# Side chain swaps in a minibinder for ribosomal protein S17

The target is 30S ribosomal protein S17 from an unclassified Mycoplasmatales bacterium: MNQVFTGTVIGLKNAKTATVELVTNRLHDKYRKLIKSKKKIQAHNENHELQVGDRVIIKSSRPYSATKRFLVIEKVKSAIPRGVVE

The starting design is a 94-residue helical minibinder: SDDEEELIRRILRKLRAIKVKLRALMDAVEAYKRGGGSKKSKAEYIDILADLYYALDQLAAEYLAESDDDDDEILIEVFVLIVYLQMLYDIVED

Backbone model:
Amino acid sequence: MNQVFTGTVIGLKNAKTATVELVTNRLHDKYRKLIKSKKKIQAHNENHELQVGDRVIIKSSRPYSATKRFLVIEKVKSAIPRGVVE
Amino acid sequence: SDDEEELIRRILRKLRAIKVKLRALMDAVEAYKRGGGSKKSKAEYIDILADLYYALDQLAAEYLAESDDDDDEILIEVFVLIVYLQMLYDIVED
């Protein structure tokens, strides 16, 4: 939980490095409002075909470099599937 | 291991129930966004989304309390469903 985050790809420095804007997975109970983080991080992308706008699931990891401390573990399609969830 | 199998079975049963509700909600939200076929108000959809969000968050917490694998397929699926709820929330909020 605390080590897994969701976010949106906002930049692609190269095939192995994505800049991700984090989205908190908390919904503010009183206001029924999704709390969104504006934090931007660099994530290592081993083999996912990412585009700007893609939603991703990332985890904190051992450093890949001084600034790259996250790993992309799943790509979520930029649009919800055609009304089917498996 | 027997306890772990029981936990996994319970988790999968809860996930299945949530998926059924999510599929229905996706169709309803799409109709709501188009402005023509919705039987519920914006506030009512937000309440349904919040309930499912909370259920998934609790499910993730329950799974992590009994497992120390934070990139397990079950955990990943729970977070994928959370992302779908975030997208639905964005649609309803406009």
């Amino acid at each position: 939980m605390n080590q897994v985050f969701t976010g949106t790809v906002i930049g692609l420095k190269n095939a192995k490095t994505a800049t991700v804007e984090l989205v908190t997975n908390r919904l503010h109970d009183k206001y029924r409002k999704l709390i969104k983080s504006k934090k931007k991080i660099q994530a290592h992308n081993e083999n996912h075909e990412l585009q700007v706008g893609d939603r991703v699931i990332i985890k904190s990891s051992r450093p890949y470099s001084a600034t790259k401390r996250f790993l992309v573990i799943e790509k979520v399609k930029s649009a919800i599937p055609r009304g089917v969830v498996e | 291991s027997d306890d772990e199998e029981e936990l996994i079975r319970r988790i999968l049963r809860k996930l299945r129930a949530i998926k059924v509700k999510l599929r229905a909600l996706m169709d309803a939200v799409e109709a709501y966004k188009r402005g023509g076929g919705s039987k519920k108000s914006k506030a009512e959809y937000i309440d349904i989304l919040a309930d499912l969000y909370y259920a998934l968050d609790q499910l993730a917490a329950e799974y992590l309390a009994e497992s120390d694998d934070d990139d397990d397929e079950i955990l990943i699926e729970v977070f994928v469903l959370i992302v779908y709820l975030q997208m639905l929330y964005d649609i309803v909020e406009d």

The site spans the target's strands and the loops at its chain ends. The binder meets it mainly with helix 3, helped by helices 1 and 2. All structures and outcomes here are computed predictions, untested by experiment. Each trial makes swaps in the baseline, the best binder so far.

1. What does Asp51Asn + Val80Thr do? Asp51 in helix 2 has no steady target contact, while Val80 in helix 3 rests against the target's Ile57. The calculation favors the pair, which becomes the baseline. Asn51 stays free, Thr80 only grazes the target's Ile57 and Val76, and the salt bridge to target Lys59 passes from binder Asp71 to Asp72. These contacts don't clearly explain the gain.

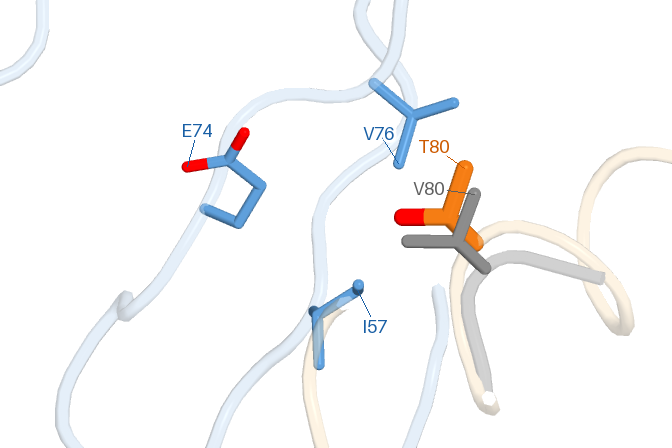
Val80Thr near target Ile57, Glu74 and Val76, with the old side chain gray, the new one orange and target residues blue. Dashes in these pictures mark polar contacts in a single prediction; some don't hold up in repeat predictions, and the text doesn't count them.

2. How does Gly35Leu + Glu73Ser fare? Neither Gly35 in helix 1 nor Glu73 in helix 3 steadily touches the target. The pair is predicted to be advantageous and is kept. The new residues make no steady contact either, though binder Leu75 now meets target Val4. Any benefit is probably indirect, perhaps because leucine suits a helix better than glycine.

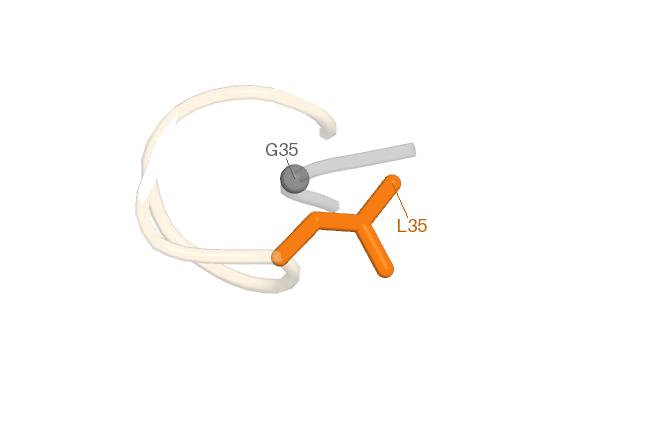
Gly35Leu, with no target residue close enough to draw.

3. What about Asp47His + Met87Phe? Asp47 in helix 2 has no steady partner, and Met87 in helix 3 brushes the target's Arg55, Lys77 and Ser78. The swaps are expected to reduce affinity and are dropped. His47 skims target Asp29, and Phe87 settles against target Arg55, Ser78 and Ile80. However, binder Gln86 loses its hydrogen bond to target Asn25, so the ring may gain contact at its neighbor's expense.

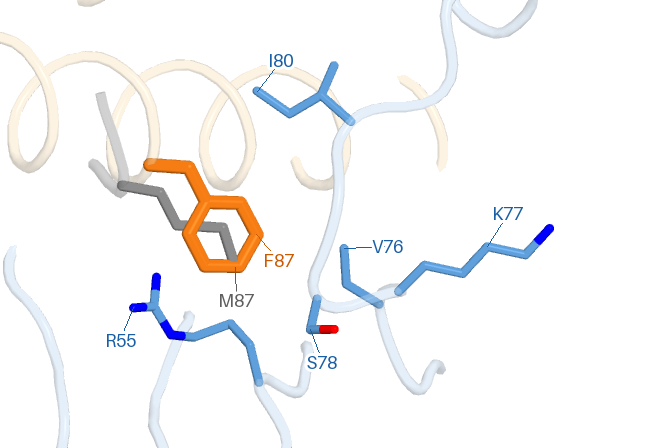
Met87Phe beside target Arg55, Ser78 and Ile80.

4. What happens with Phe79His? Phe79 in helix 3 lies against the target's Val4, Thr6 and Ile57. The calculation disfavors the swap, so the baseline stands. Histidine keeps those partners, adds target Phe5 and hydrogen-bonds to the backbone of target Val4. That may not repay the cost of burying a polar ring, or the loss of binder Gln86's bond to target Asn25.

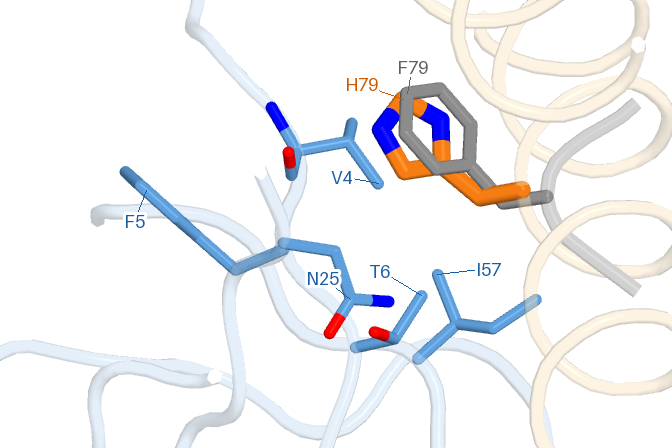
Phe79His among target Val4, Phe5, Thr6 and Ile57.

5. Where does Leu22Glu + Asp72Glu lead? Leu22 in helix 1 has no steady target contact, while Asp72 in helix 3 forms a salt bridge with target Lys59 and touches target Ile73. Binding is predicted to diminish, and the pair is discarded. Glu72 keeps only the bridge, and the binder shifts on the target. Glu22 finds no partner, but its charge may disturb the binder's own packing.

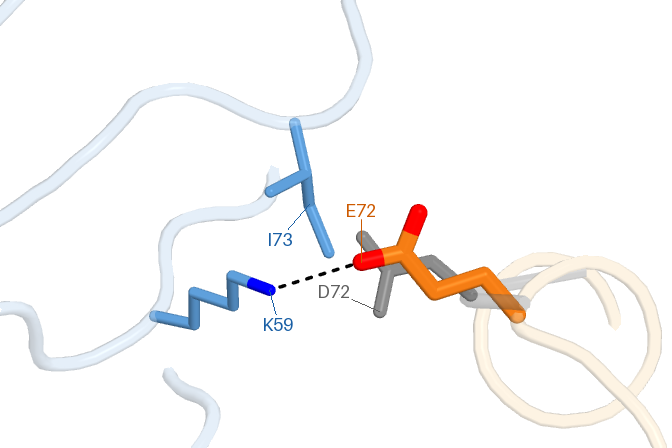
Asp72Glu near target Lys59 and Ile73.

6. What comes of Asp69Glu + Phe79His + Tyr89Met? Asp69, in a loop, has no steady partner, and Phe79 sits as before. Tyr89 in helix 3 leans on target Leu34 and hydrogen-bonds to its backbone. The combination is predicted to boost binding and becomes the baseline. Glu69 grazes target Met1, His79 repeats its backbone bond, and Met89 meets target Asn25 and Leu34. Helix 2 gains contacts too, including Tyr53's bond to the backbone of target Asn25. Since Phe79His lost alone, the gain presumably needs one or both companions.

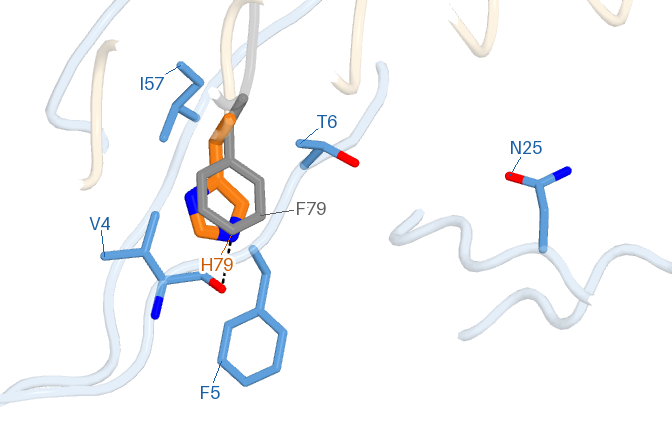
Phe79His with target Val4, Phe5, Thr6 and Ile57.

7. How does Tyr53Val + Asp70Ala + Asp90Gly turn out? Tyr53 in helix 2 lies along target Asn25 and bonds to its backbone. Asp70, in a loop, brushes target Met1, and Asp90 in helix 3 forms a salt bridge with target Lys36. The set is predicted to be severely damaging and is rejected. Val53 hardly reaches target Asn25, and the other two lose contact. Removing both a hydrogen bond and a salt bridge is the likely cost, though their shares are unknown.

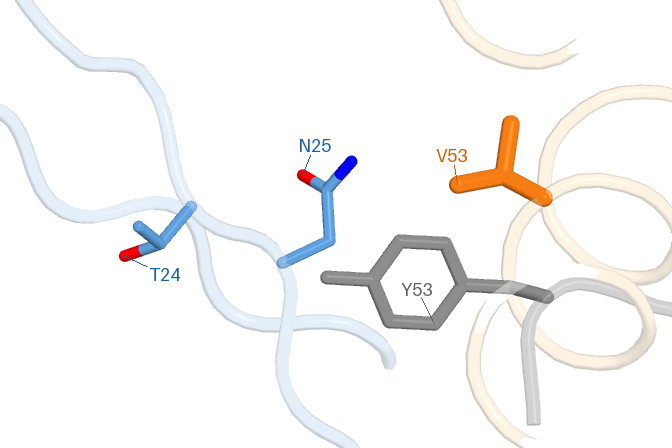
Tyr53Val beside target Thr24 and Asn25.

8. What is the effect of Asp47Ser + Val83Thr? Asp47 now forms a salt bridge with target Arg32, and Val83 in helix 3 nestles among target Thr6, Arg55 and Val76. Affinity is expected to fall, so neither swap stays. Ser47 gives up the bridge. Thr83 hydrogen-bonds to target Thr6, but binder His79 and Ile82 lose their hold on that residue. The new bond seems too little compensation.

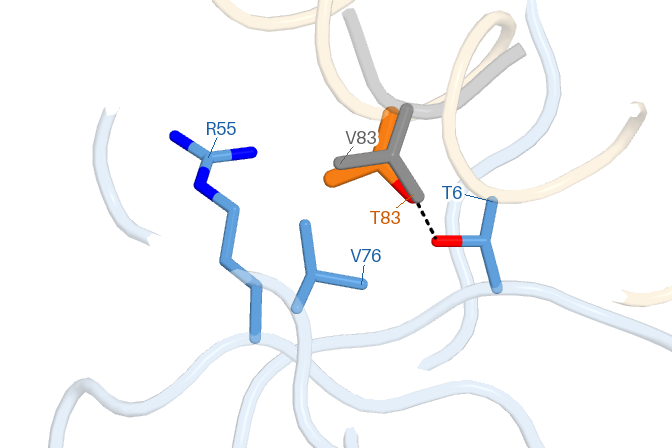
Val83Thr among target Thr6, Arg55 and Val76.

9. Does Glu93Leu change anything? Glu93, near the end of helix 3, only lightly touches target Leu34. The calculation strongly disfavors the swap, and it is dropped. Leu93 finds no steady partner, and binder Tyr53 loses its bond to target Asn25. An exposed position may suit a charged side chain better, but the contacts hardly explain so large a loss.

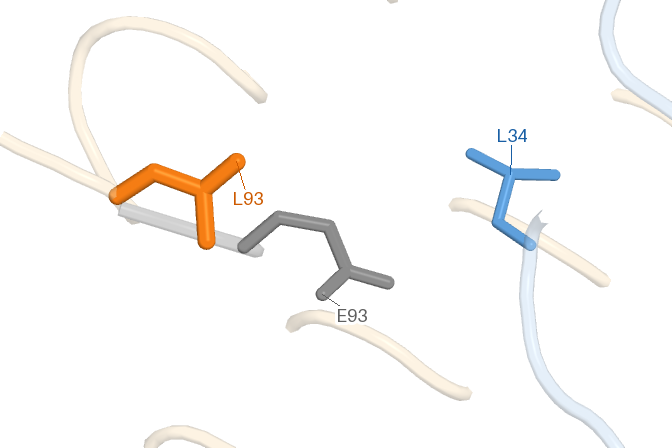
Glu93Leu near target Leu34.

10. What does Lys19Trp bring? Lys19 in helix 1 lies against Val85 in the target's tail. The swap is predicted to diminish binding and is not kept. Trp19 meets target Pro81 instead, while helix 2 loses contacts with target Arg26, Leu27 and Leu34. The bulky ring may nudge the binder away from that patch.

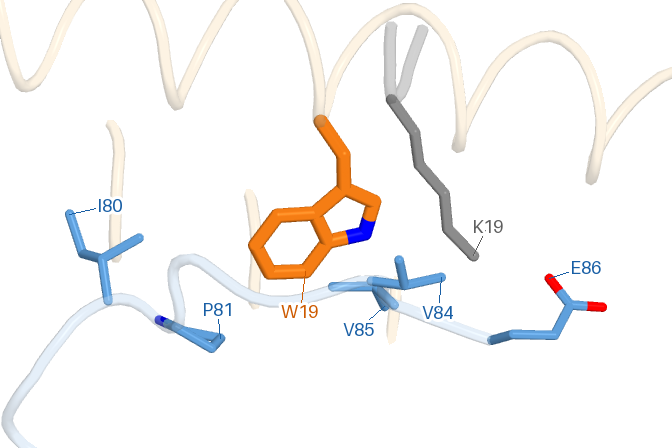
Lys19Trp near target Ile80, Pro81 and Val85.

11. And Leu75Phe? Leu75 in helix 3 touches the target's Met1 and Val4. A large drop in affinity is expected, so leucine stays. Phe75 holds only target Val4, while binder Tyr63 and Leu64 lose contact with target Met1 and Gln3, respectively. The rigid ring probably fits poorly against the target's N-terminus.

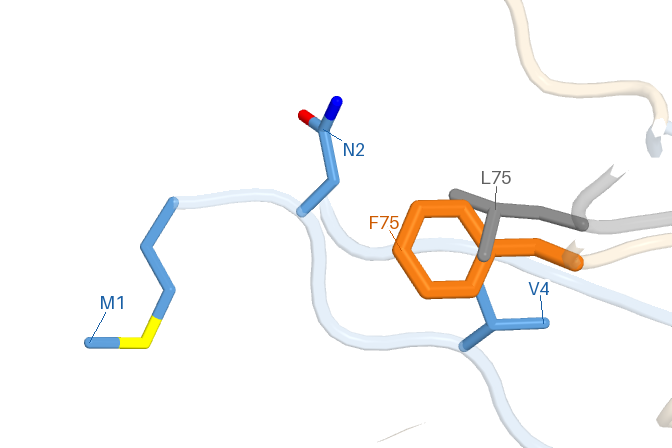
Leu75Phe beside target Met1, Asn2 and Val4.

12. What follows from Val83Trp + Asp90Tyr? Val83 sits among target Thr6, Arg55 and Val76, and Asp90 pairs with target Lys36. The swaps are predicted to be highly damaging and are discarded. The binder can no longer be placed reliably, so new contacts are unknown. Crowding by tryptophan and removal of the acid are both plausible causes.

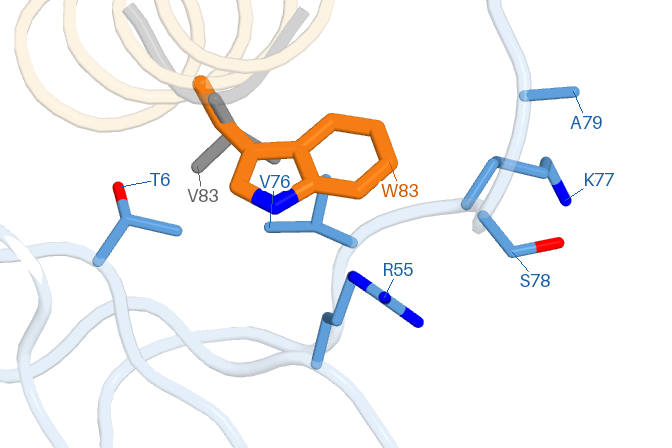
Val83Trp with target Thr6, Arg55 and Val76.

13. How does Asp72Tyr compare? Asp72's link to the target is its salt bridge with Lys59. The swap is expected to enhance affinity and joins the baseline. Tyr72 spreads across the target's Met1, Val4, Lys59 and Ile73 and hydrogen-bonds to the backbone of target Asn2. This broad, largely nonpolar contact appears to be worth more than the bridge.

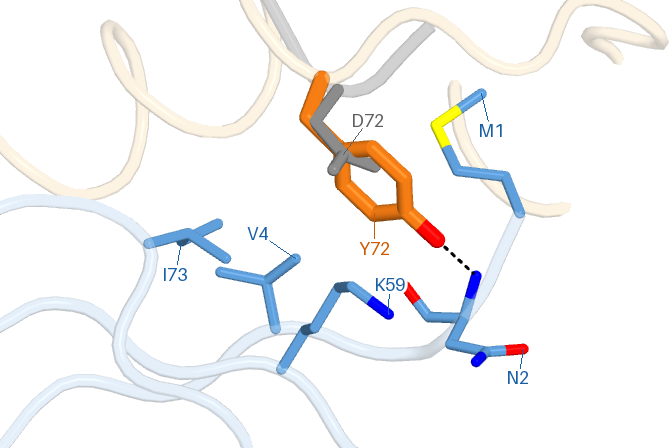
Asp72Tyr among target Met1, Asn2, Val4, Lys59 and Ile73.

14. What results from Tyr53His + Gln86Thr? Tyr53 lies on target Thr24 and Asn25, bonding to the latter's backbone. Gln86 in helix 3 hydrogen-bonds to target Thr6, Asn25 and the Val23 backbone. Predicted binding falls sharply, and the pair is rejected. His53 just skims target Asn25, and Thr86 grazes target Asn25 and Arg55. Both are probably too short to make the old hydrogen bonds.

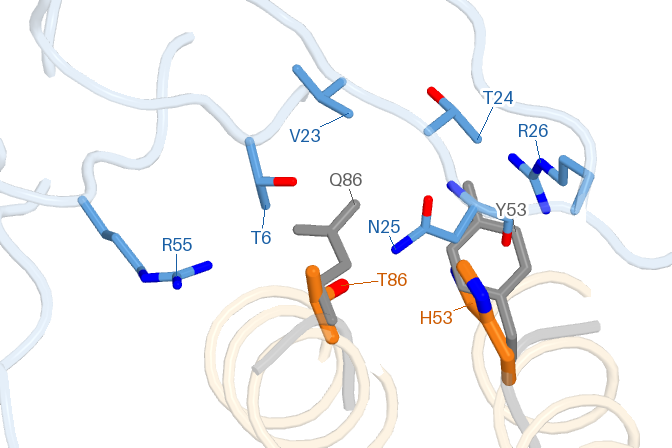
Tyr53His + Gln86Thr near target Thr6, Val23, Thr24 and Asn25.

15. What does Ala50Phe do? Ala50 in helix 2 touches target Leu27. The swap is predicted to be tolerated, with about the same outcome, so the baseline is unchanged. Phe50 reaches target Arg26, Leu27 and Leu34, but binder Leu49 and Tyr54 lose their contacts with those residues. Gains and losses seem to cancel.

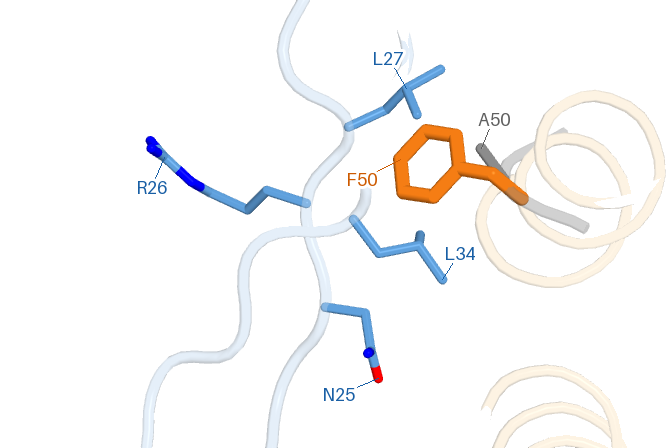
Ala50Phe beside target Arg26, Leu27 and Leu34.

16. What about Asp27Glu + Tyr63Asp? Asp27 in helix 1 has no steady partner, and Tyr63 in helix 2 rests on target Met1. The calculation heavily disfavors the pair, which is dropped. Neither new residue holds the target, and binder Leu64 also lets go of target Met1. A short acid is probably a poor cover for that nonpolar side chain, though the swaps are not tested separately.

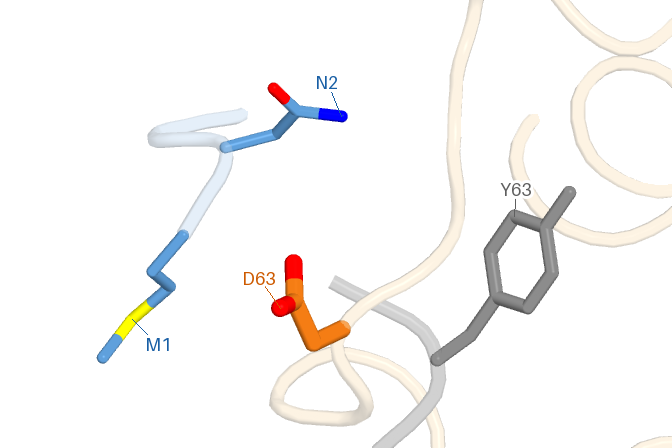
Tyr63Asp near target Met1 and Asn2.

The best design comes from trial 13 and carries Gly35Leu + Asp51Asn + Asp69Glu + Asp72Tyr + Glu73Ser + Phe79His + Val80Thr + Tyr89Met. The calculation favors it far above the start and is confident of its interface.

Its sequence is: SDDEEELIRRILRKLRAIKVKLRALMDAVEAYKRLGGSKKSKAEYIDILANLYYALDQLAAEYLAESDEDDYSILIEVHTLIVYLQMLMDIVED

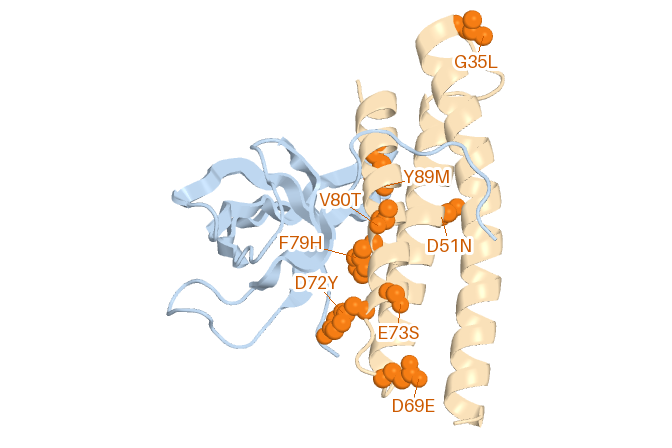
The final complex, with the target pale blue, the binder pale orange and side chains that differ from the start as orange spheres.

So what does this target want? Around its Met1 and Val4, the predictions favor broad nonpolar cover from binder Tyr63, Leu64, Tyr72 and Leu75. Tyrosine over aspartate at 72 is the one gain traced to a single swap. Along the strands, they favor compact Val83 and side chains long enough to hydrogen-bond around target Asn25, namely Tyr53 and Gln86. Binder His79 bonds to the target's backbone, but is favored only alongside other swaps.

The preferred design also keeps binder Asp47 facing target Arg32 and Asp90 facing target Lys36 and Arg55. Binder Met89 covers target Leu34, while Tyr84, Met87 and Leu88 cover target Ile80. Support for these choices comes from combined swaps or modelled contacts alone.

The predictions argue against a bulky ring at binder position 19 or 75 and against leucine in place of Glu93. Less certainly, they discourage rings at 83 and 87, shorter side chains at 53, 63 and 86, and removing the acids at 47 and 90. A new contact is no clear gain when it displaces others.